Scientist: The target is a rhodanese domain-containing protein from Aspergillus.

Target sequence: MGQGSTKSYQALLMFRPLPLLHSPPASLQKKLILVDVREPVELTSTGIIPTAVAVPLASQPDALFLTPDEFETRFGYPKPGIEEEGDIIFYCKAGVRAKTAAQLAVQAGYNPDRIGVYEGSWLDWADKGGRVEKWEGGVDL

Starting minibinder: QNLSPKIKLMIEMFRINANPNLGSEEKKKKILEEAKKIGVKLDKKIVEDFKKDPSPDPEFIQKLFEYVKKQ

This is the structural model for those sequences.
């Protein structure tokens, strides 16, 4: 039952005109909230998918359990998926961390119907020539 | 933040599983050690099944993760 969702998210991400959102198709107007759960050294080395929010879960594995105020205090930006509607899509390097991150998100109170995993993650994105933004080293903790 | 023992263990399981320097047996050992430290009582049969599980890392960790989640 879940086999098709990974490909759907991949296609939507690859076709989204992220820096120039002039007139996106209606199917791309559904908000996707990308969460990159890789560590800062990985982000500095490779960059990040445009619009993704960095939540480095190996070093900060309690992050999703923080209240919105606690999260913003620790990371310096809003907790993803609280004020926004739409699906929350986790990715990492190869997808393994992202699968467990999605399970943590459910336990943290996110609606399971919103949660997705980009199973190919960074390796697939880079392999397919996806757009990359430089990650500037992140959070004022 | 007052996280339940269940959630604390799930957090530590994520941290251990994410460590690229640990082999499967080390991960299993560390997870069981953390459960003891945190005070999560795991059923004896579940622990023995976990120790013997021949599955790859992501799979055996997910099985225990689901069990802990249901507690």

Colleague: All the structures and outcomes here are computed by a structural model, so they are likely but unverified by measurement.

Scientist: Could tyrosine in place of the binder's Phe65 give a tighter predicted hold on the target?

Colleague: No, a far looser one. This phenylalanine, in the binder's fourth helix, rests against the target's helical Gln103 and Leu104. With tyrosine, the model finds no reliable binding position. The added hydroxyl may lack room or a hydrogen-bond partner.

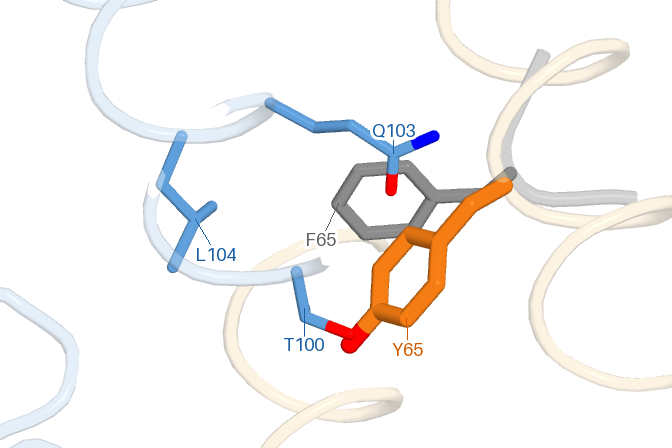
Tyrosine in place of binder Phe65, near target Thr100, Gln103 and Leu104, with the old side chain gray, the new one orange and target residues blue. Dashes in these pictures mark polar contacts in a single prediction; the text counts only contacts that most of the models share.

Scientist: Is glutamate in place of the binder's Ala18 predicted to improve on the baseline?

Colleague: No, they are roughly equal, so alanine stays. Both touch the target's Ala58 and Arg97 from the first helix, and no salt bridge to the arginine appears. Binder Phe14 trades target Leu104 for Pro61, and binder Pro58 loses target Val96.

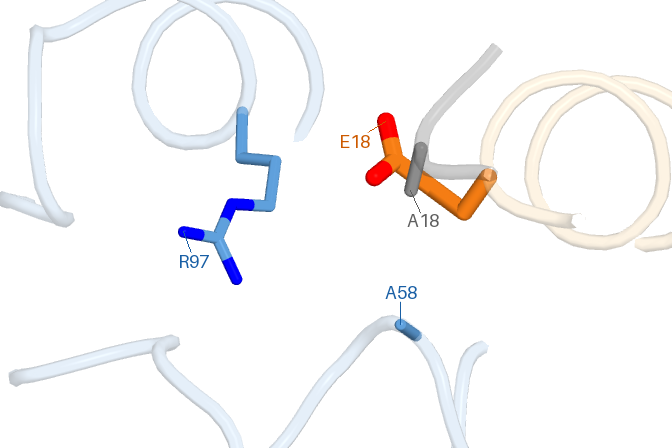
Glutamate in place of binder Ala18, with target Ala58 and Arg97.

Scientist: Does asparagine in place of the binder's Leu3 improve predicted binding?

Colleague: No, it declines sharply. Leu3, in the binder's opening loop, leans on the target's own Phe65, while the asparagine version has no dependable placement. A polar amide is probably a poor cover for that aromatic ring.

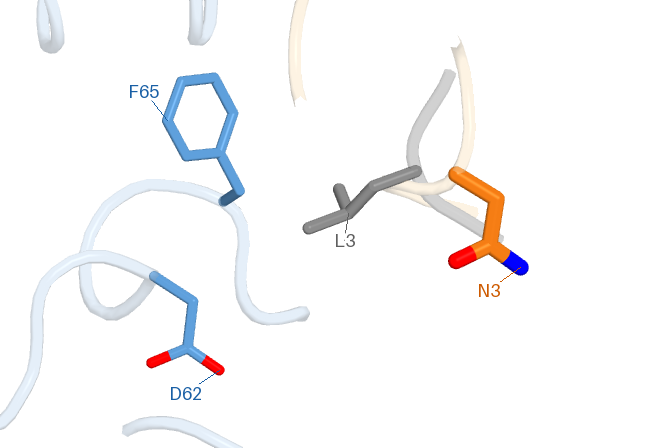
Asparagine in place of binder Leu3, with target Asp62 and Phe65.

Scientist: With alanine in place of Ile7, leucine in place of Phe14 and tyrosine in place of Phe65 on the binder, does predicted binding go down?

Colleague: Yes, it goes down. Ile7 touches target Phe65, and Phe14 spans target Leu57, Ala58, Arg97, Thr100, Ala101 and Leu104. The changed binder cannot be placed with confidence. Tyrosine is a suspect, since it hurts alone, but the changes aren't separated here.

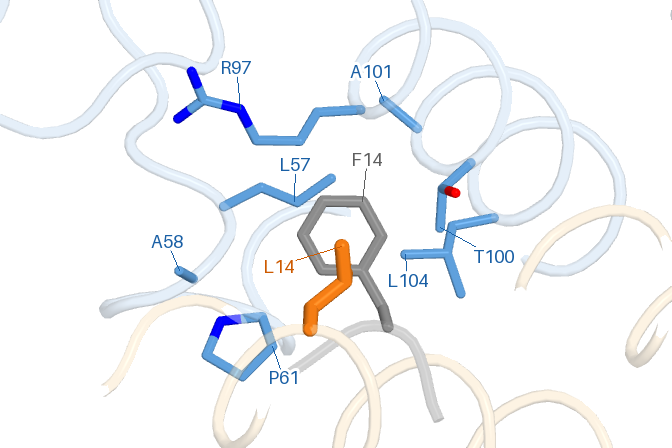
Leucine in place of binder Phe14, with target residues including Leu57, Thr100 and Leu104.

Scientist: Is binding predicted to be tighter with phenylalanine in place of the binder's Met10, tyrosine in place of Phe14 and glutamate in place of Gln62?

Colleague: No, less tight. In the baseline, Met10 meets target Gln107, Phe14 lies between a target loop and helix, and Gln62 grazes target Lys99 and Gln103. The candidate's position is uncertain. Two larger side chains might crowd the interface, but I can't single out a cause.

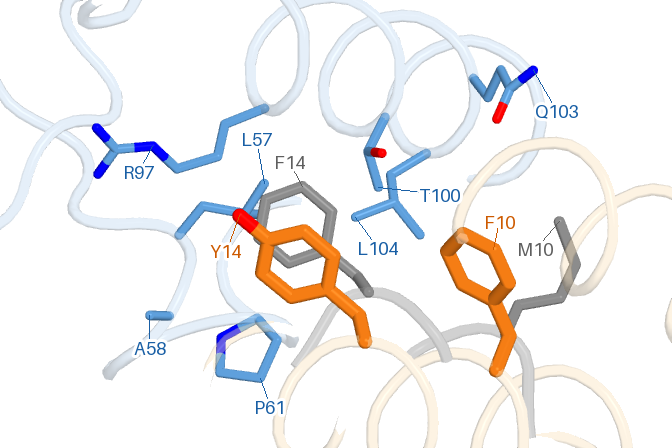
Tyrosine in place of binder Phe14 and phenylalanine in place of Met10, with target residues including Leu57, Gln103 and Leu104.

Scientist: Could alanine in place of the binder's Lys69 tighten the modelled hold?

Colleague: Yes, the hold is tighter, and this becomes the baseline. Lysine, late in the fourth helix, lies against target Gln107, which alanine only brushes. Reduced contact doesn't explain the gain. Perhaps alanine steadies the helix or avoids the cost of confining a flexible, charged chain.

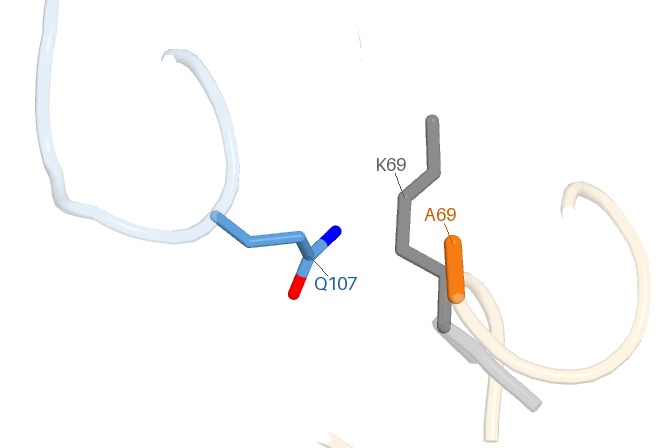
Alanine in place of binder Lys69, with target Gln107.

Scientist: Is valine in place of the binder's Phe65 a predicted improvement?

Colleague: No, a step backward. The ring reaches target Thr100, Gln103 and Leu104 in this baseline. Valine keeps the first two but loses Leu104, suggesting it is too short to cover that hydrophobic surface.

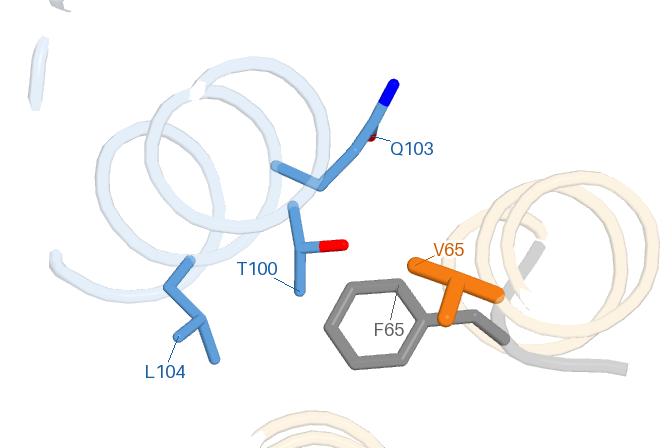
Valine in place of binder Phe65, with target Thr100, Gln103 and Leu104.

Scientist: Does predicted binding improve with methionine in place of the binder's Lys6, valine in place of Phe14 and leucine in place of Ala18?

Colleague: Yes, it improves, and all three carry forward. Position 6 loses a hydrogen bond to target Gln107, and Val14 keeps only target Leu57 and Pro61 from the ring's broad footprint. Leu18, however, reaches target Leu57, Ala58 and Arg97, where alanine touches just Ala58. Moving bulk one turn along the helix may fit better, though no single change can take the credit.

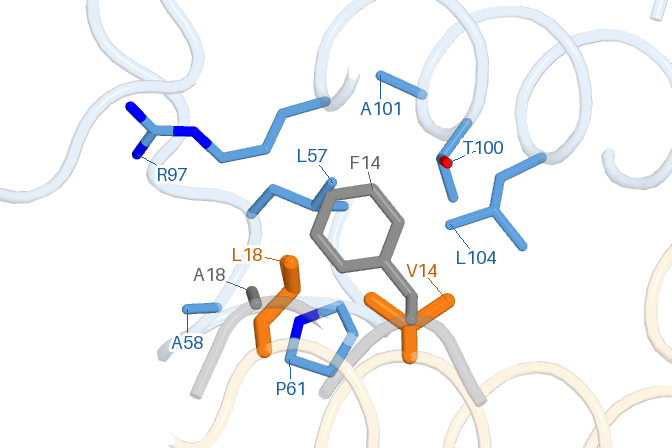
Valine in place of binder Phe14 and leucine in place of Ala18, with target residues including Leu57, Ala58, Pro61 and Arg97.

Scientist: With phenylalanine back in place of the binder's Val14, does predicted binding fall?

Colleague: Yes, steeply. Valine sits against the target loop at Leu57 and Pro61, whereas the ring leaves the binder without a credible position. The starting design accommodates phenylalanine, so its effect seems to depend on the rest of the binder.

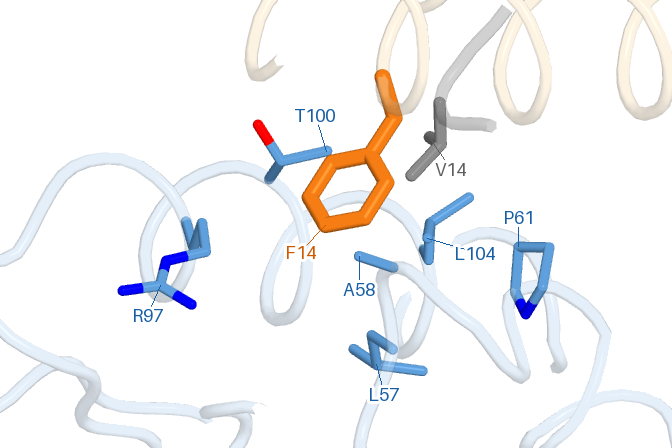
Phenylalanine in place of binder Val14, with target residues including Leu57, Pro61 and Thr100.

Scientist: Is binding expected to tighten with isoleucine in place of the binder's Leu3, alanine in place of Ile7 and threonine in place of Val14?

Colleague: Yes, it tightens, making this the baseline. Ile3 and Ala7 both keep contact with target Phe65. Thr14 retains target Leu57 and Pro61 and adds Thr100 and Leu104, bridging loop and helix. Threonine is about valine's size, so the wider contact may reflect a shift in seating produced by the changes together.

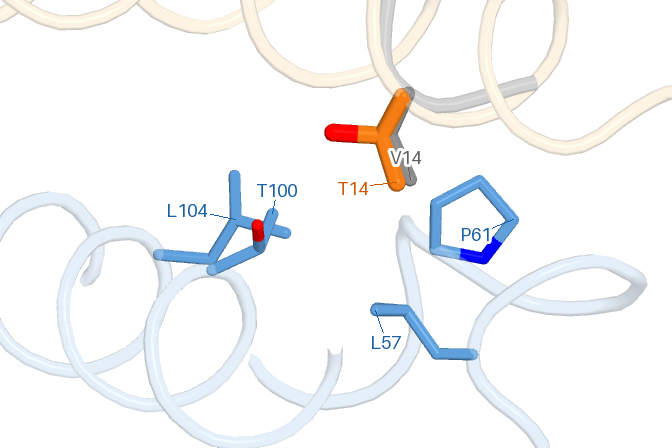
Threonine in place of binder Val14, with target Leu57, Pro61, Thr100 and Leu104.

Scientist: On this baseline, could valine in place of the binder's Phe65 give a firmer predicted hold?

Colleague: No, a looser one. Of target Thr100, Gln103 and Leu104, valine retains only Gln103. The revised first helix apparently doesn't compensate for losing the ring.

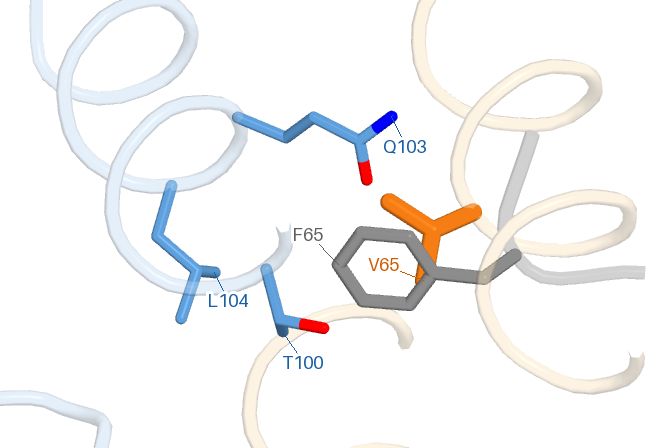
Valine in place of binder Phe65, with target Thr100, Gln103 and Leu104.

Scientist: Is the binder predicted to benefit from alanine in place of Ser4, tyrosine in place of Ile11 and arginine in place of Gln62?

Colleague: No, that is a large step backward. In the baseline, Ser4 skims target Gln107, Ile11 nestles against target Pro61, Asp62 and Phe65, and Gln62 hydrogen-bonds to target Gln103. No trustworthy arrangement emerges for the candidate. Tyrosine could be too bulky, or arginine could be repelled by target Lys99, but neither is tested alone.

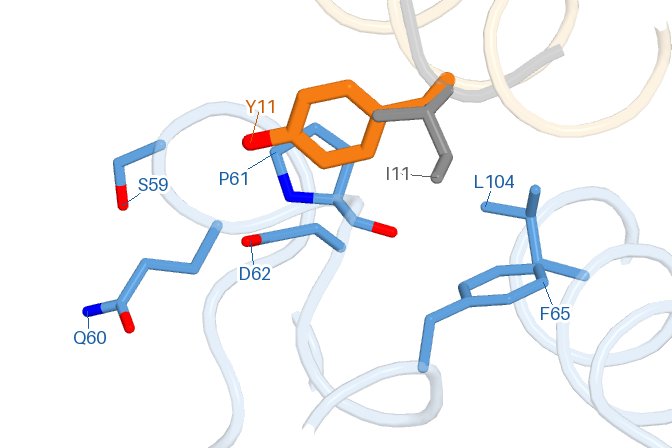
Tyrosine in place of binder Ile11, overlaid on the baseline's pose, with target residues including Pro61, Asp62 and Phe65.

Scientist: Does lysine back in place of the binder's Met6 improve computed binding?

Colleague: Yes, it improves, and lysine stays. Methionine has no consistent target contact, and lysine only grazes target Gln107, so contacts explain little. A charged side chain may better suit this seemingly exposed spot. It also suggests that methionine isn't the source of the earlier joint gain.

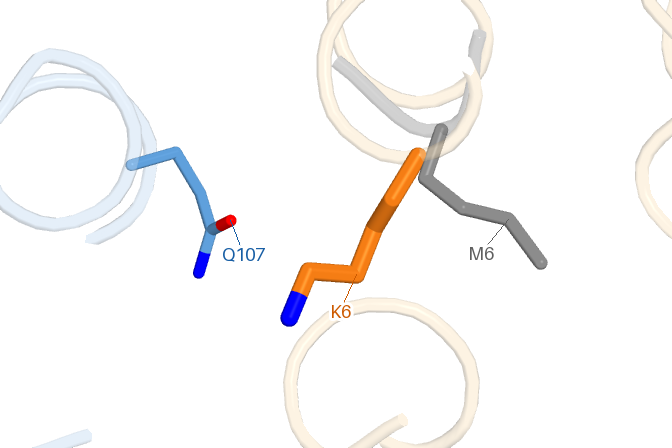
Lysine in place of binder Met6, with target Gln107.

Scientist: Does predicted binding drop with phenylalanine in place of the binder's Thr14, alanine in place of Leu18 and methionine in place of Asp57?

Colleague: Yes, a great deal. Phe14 touches the same target residues as threonine, while Ala18 loses target Leu57 and Arg97 and hardly reaches Ala58. Binder position 57, in a loop, makes no lasting contact either way. Lost packing at position 18 may contribute, but the effects are entangled.

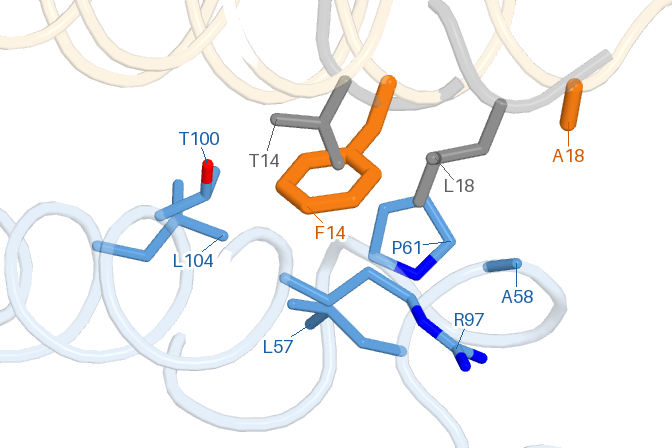
Phenylalanine in place of binder Thr14 and alanine in place of Leu18, with target residues including Leu57, Ala58 and Arg97.

Scientist: With Lys6 restored, is valine in place of the binder's Phe65 predicted to bind more tightly?

Colleague: No, less tightly. Valine loses target Gln103 and Leu104 and scarcely meets Thr100. Binder Glu66 picks up Gln103, but binder Thr14 also loses Leu104. Across three baselines, valine appears too small for this patch.

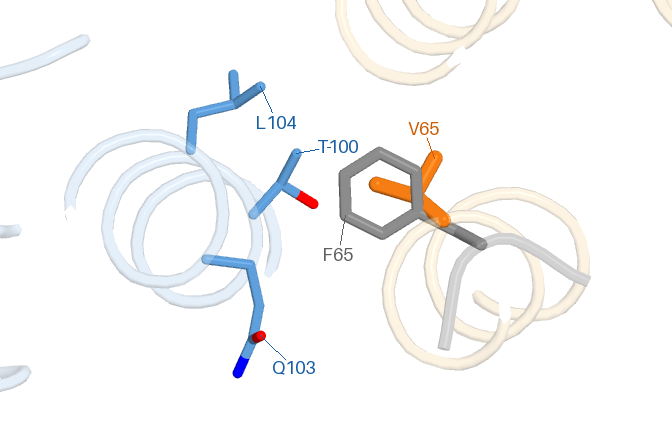
Valine in place of binder Phe65, with target Thr100, Gln103 and Leu104.

Scientist: Could isoleucine in place of the binder's Ala7 strengthen the modelled hold?

Colleague: No, the hold stays similar, and alanine remains. Both touch target Phe65, and isoleucine also reaches target Gln107. The position seems to accept either size without rewarding extra contact.

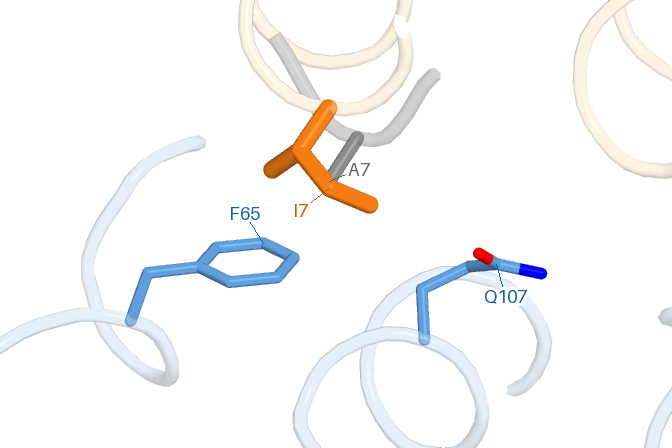
Isoleucine in place of binder Ala7, with target Phe65 and Gln107.

Scientist: Is phenylalanine in place of the binder's Thr14, on its own, a predicted improvement?

Colleague: No, a major step backward. The ring gains target Ala58 and Arg97 but loses Leu104, while binder Leu18 loses target Leu57 and Arg97. The two side chains may compete for space, although the candidate pairing Phe14 with Ala18 also fares badly, so that is at most a partial explanation.

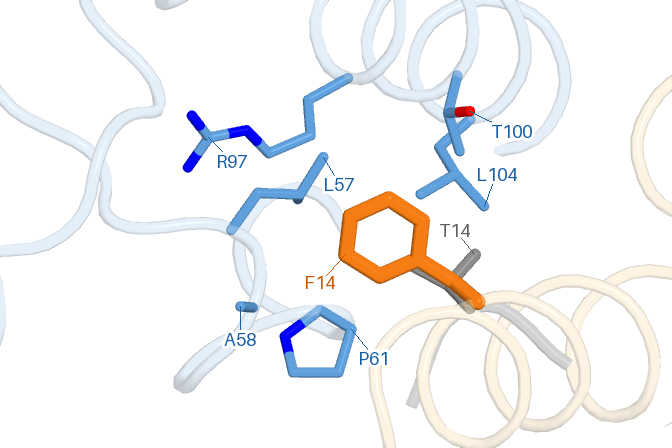
Phenylalanine in place of binder Thr14, with target residues including Ala58, Arg97 and Leu104.

Scientist: Does predicted binding improve with isoleucine in place of the binder's Ala7, phenylalanine in place of Thr14 and alanine in place of Leu18?

Colleague: No, it declines greatly. Ile7 keeps target Phe65, Phe14 regains its starting footprint but lacks threonine's contact with target Pro61, and Ala18 touches only target Ala58. Even with room beside it, the ring's many contacts don't match the predicted binding of Thr14 with Leu18, and the contacts alone don't show why.

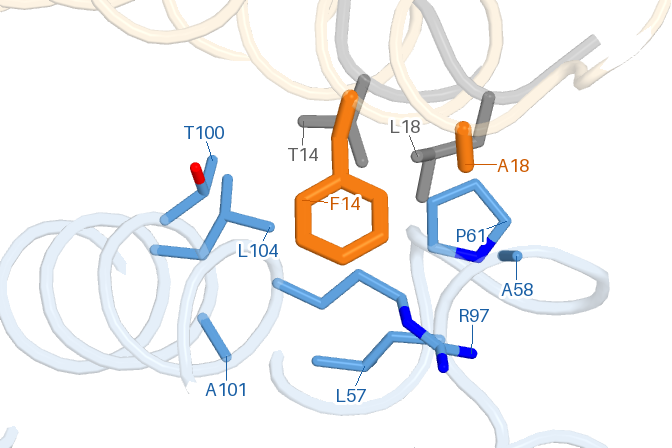
Phenylalanine in place of binder Thr14 and alanine in place of Leu18, with target residues including Leu57, Pro61, Arg97 and Leu104.

Scientist: With isoleucine in place of the binder's Leu18, does expected binding go down?

Colleague: Yes, sharply. Isoleucine keeps target Ala58 but loses Leu57 and Arg97, and binder Thr14 loses target Leu104. The two side chains are equal in size, but isoleucine branches nearer the backbone, which may spoil its reach and shift the helix.

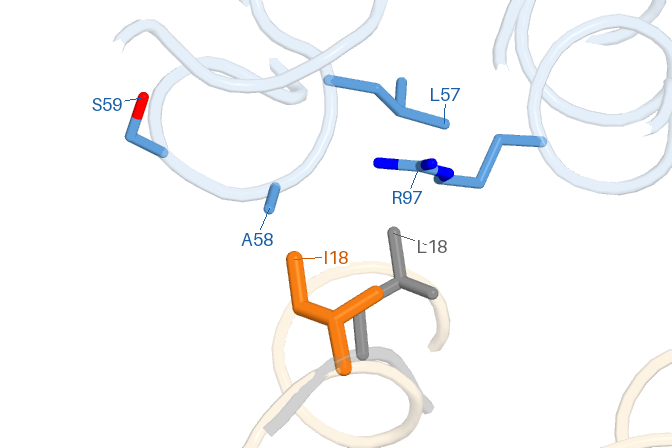
Isoleucine in place of binder Leu18, with target Leu57, Ala58, Ser59 and Arg97.

Scientist: Which design is best overall?

Colleague: The baseline from restoring Lys6. It carries Ile3, Ala7, Thr14, Leu18 and Ala69, and is predicted to bind far better than the start, with a confidently modelled interface.

Final sequence: QNISPKAKLMIEMTRINLNPNLGSEEKKKKILEEAKKIGVKLDKKIVEDFKKDPSPDPEFIQKLFEYVAKQ

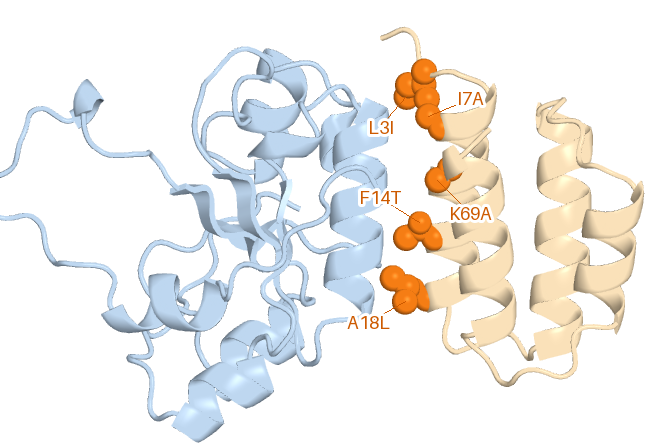
The final complex, with the target pale blue, the binder pale orange and side chains that differ from the start as orange spheres.

Scientist: What does this target want from a binder?

Colleague: The predictions favor mostly nonpolar packing across its loop at Leu57 to Asp62, its Phe65, and its helix from Arg97 to Gln107. On the binder, they favor compact threonine at 14, bridging loop and helix, paired with leucine at 18, reaching target Leu57, Ala58 and Arg97. Binder position 65 suits phenylalanine, covering target Thr100, Gln103 and Leu104. Target Phe65 is best met by aliphatic side chains, with isoleucine or leucine at binder position 3, alanine or isoleucine at 7, and the original Ile11.

At the edges, the predictions prefer binder Lys6 and Ala69. Binder Met10 also rests on target Leu104 and Gln107, and Arg15 on target Pro61. Binder Gln1 hydrogen-bonds to the backbone of target Phe65, and Glu66 forms a salt bridge with target Lys99, though none of these is tested alone.

On the binder, the predictions argue against asparagine at 3, tyrosine or valine at 65, isoleucine at 18, and returning phenylalanine to 14 once Leu18 is in place. They favor side chains that fit together over those that simply touch more of the target.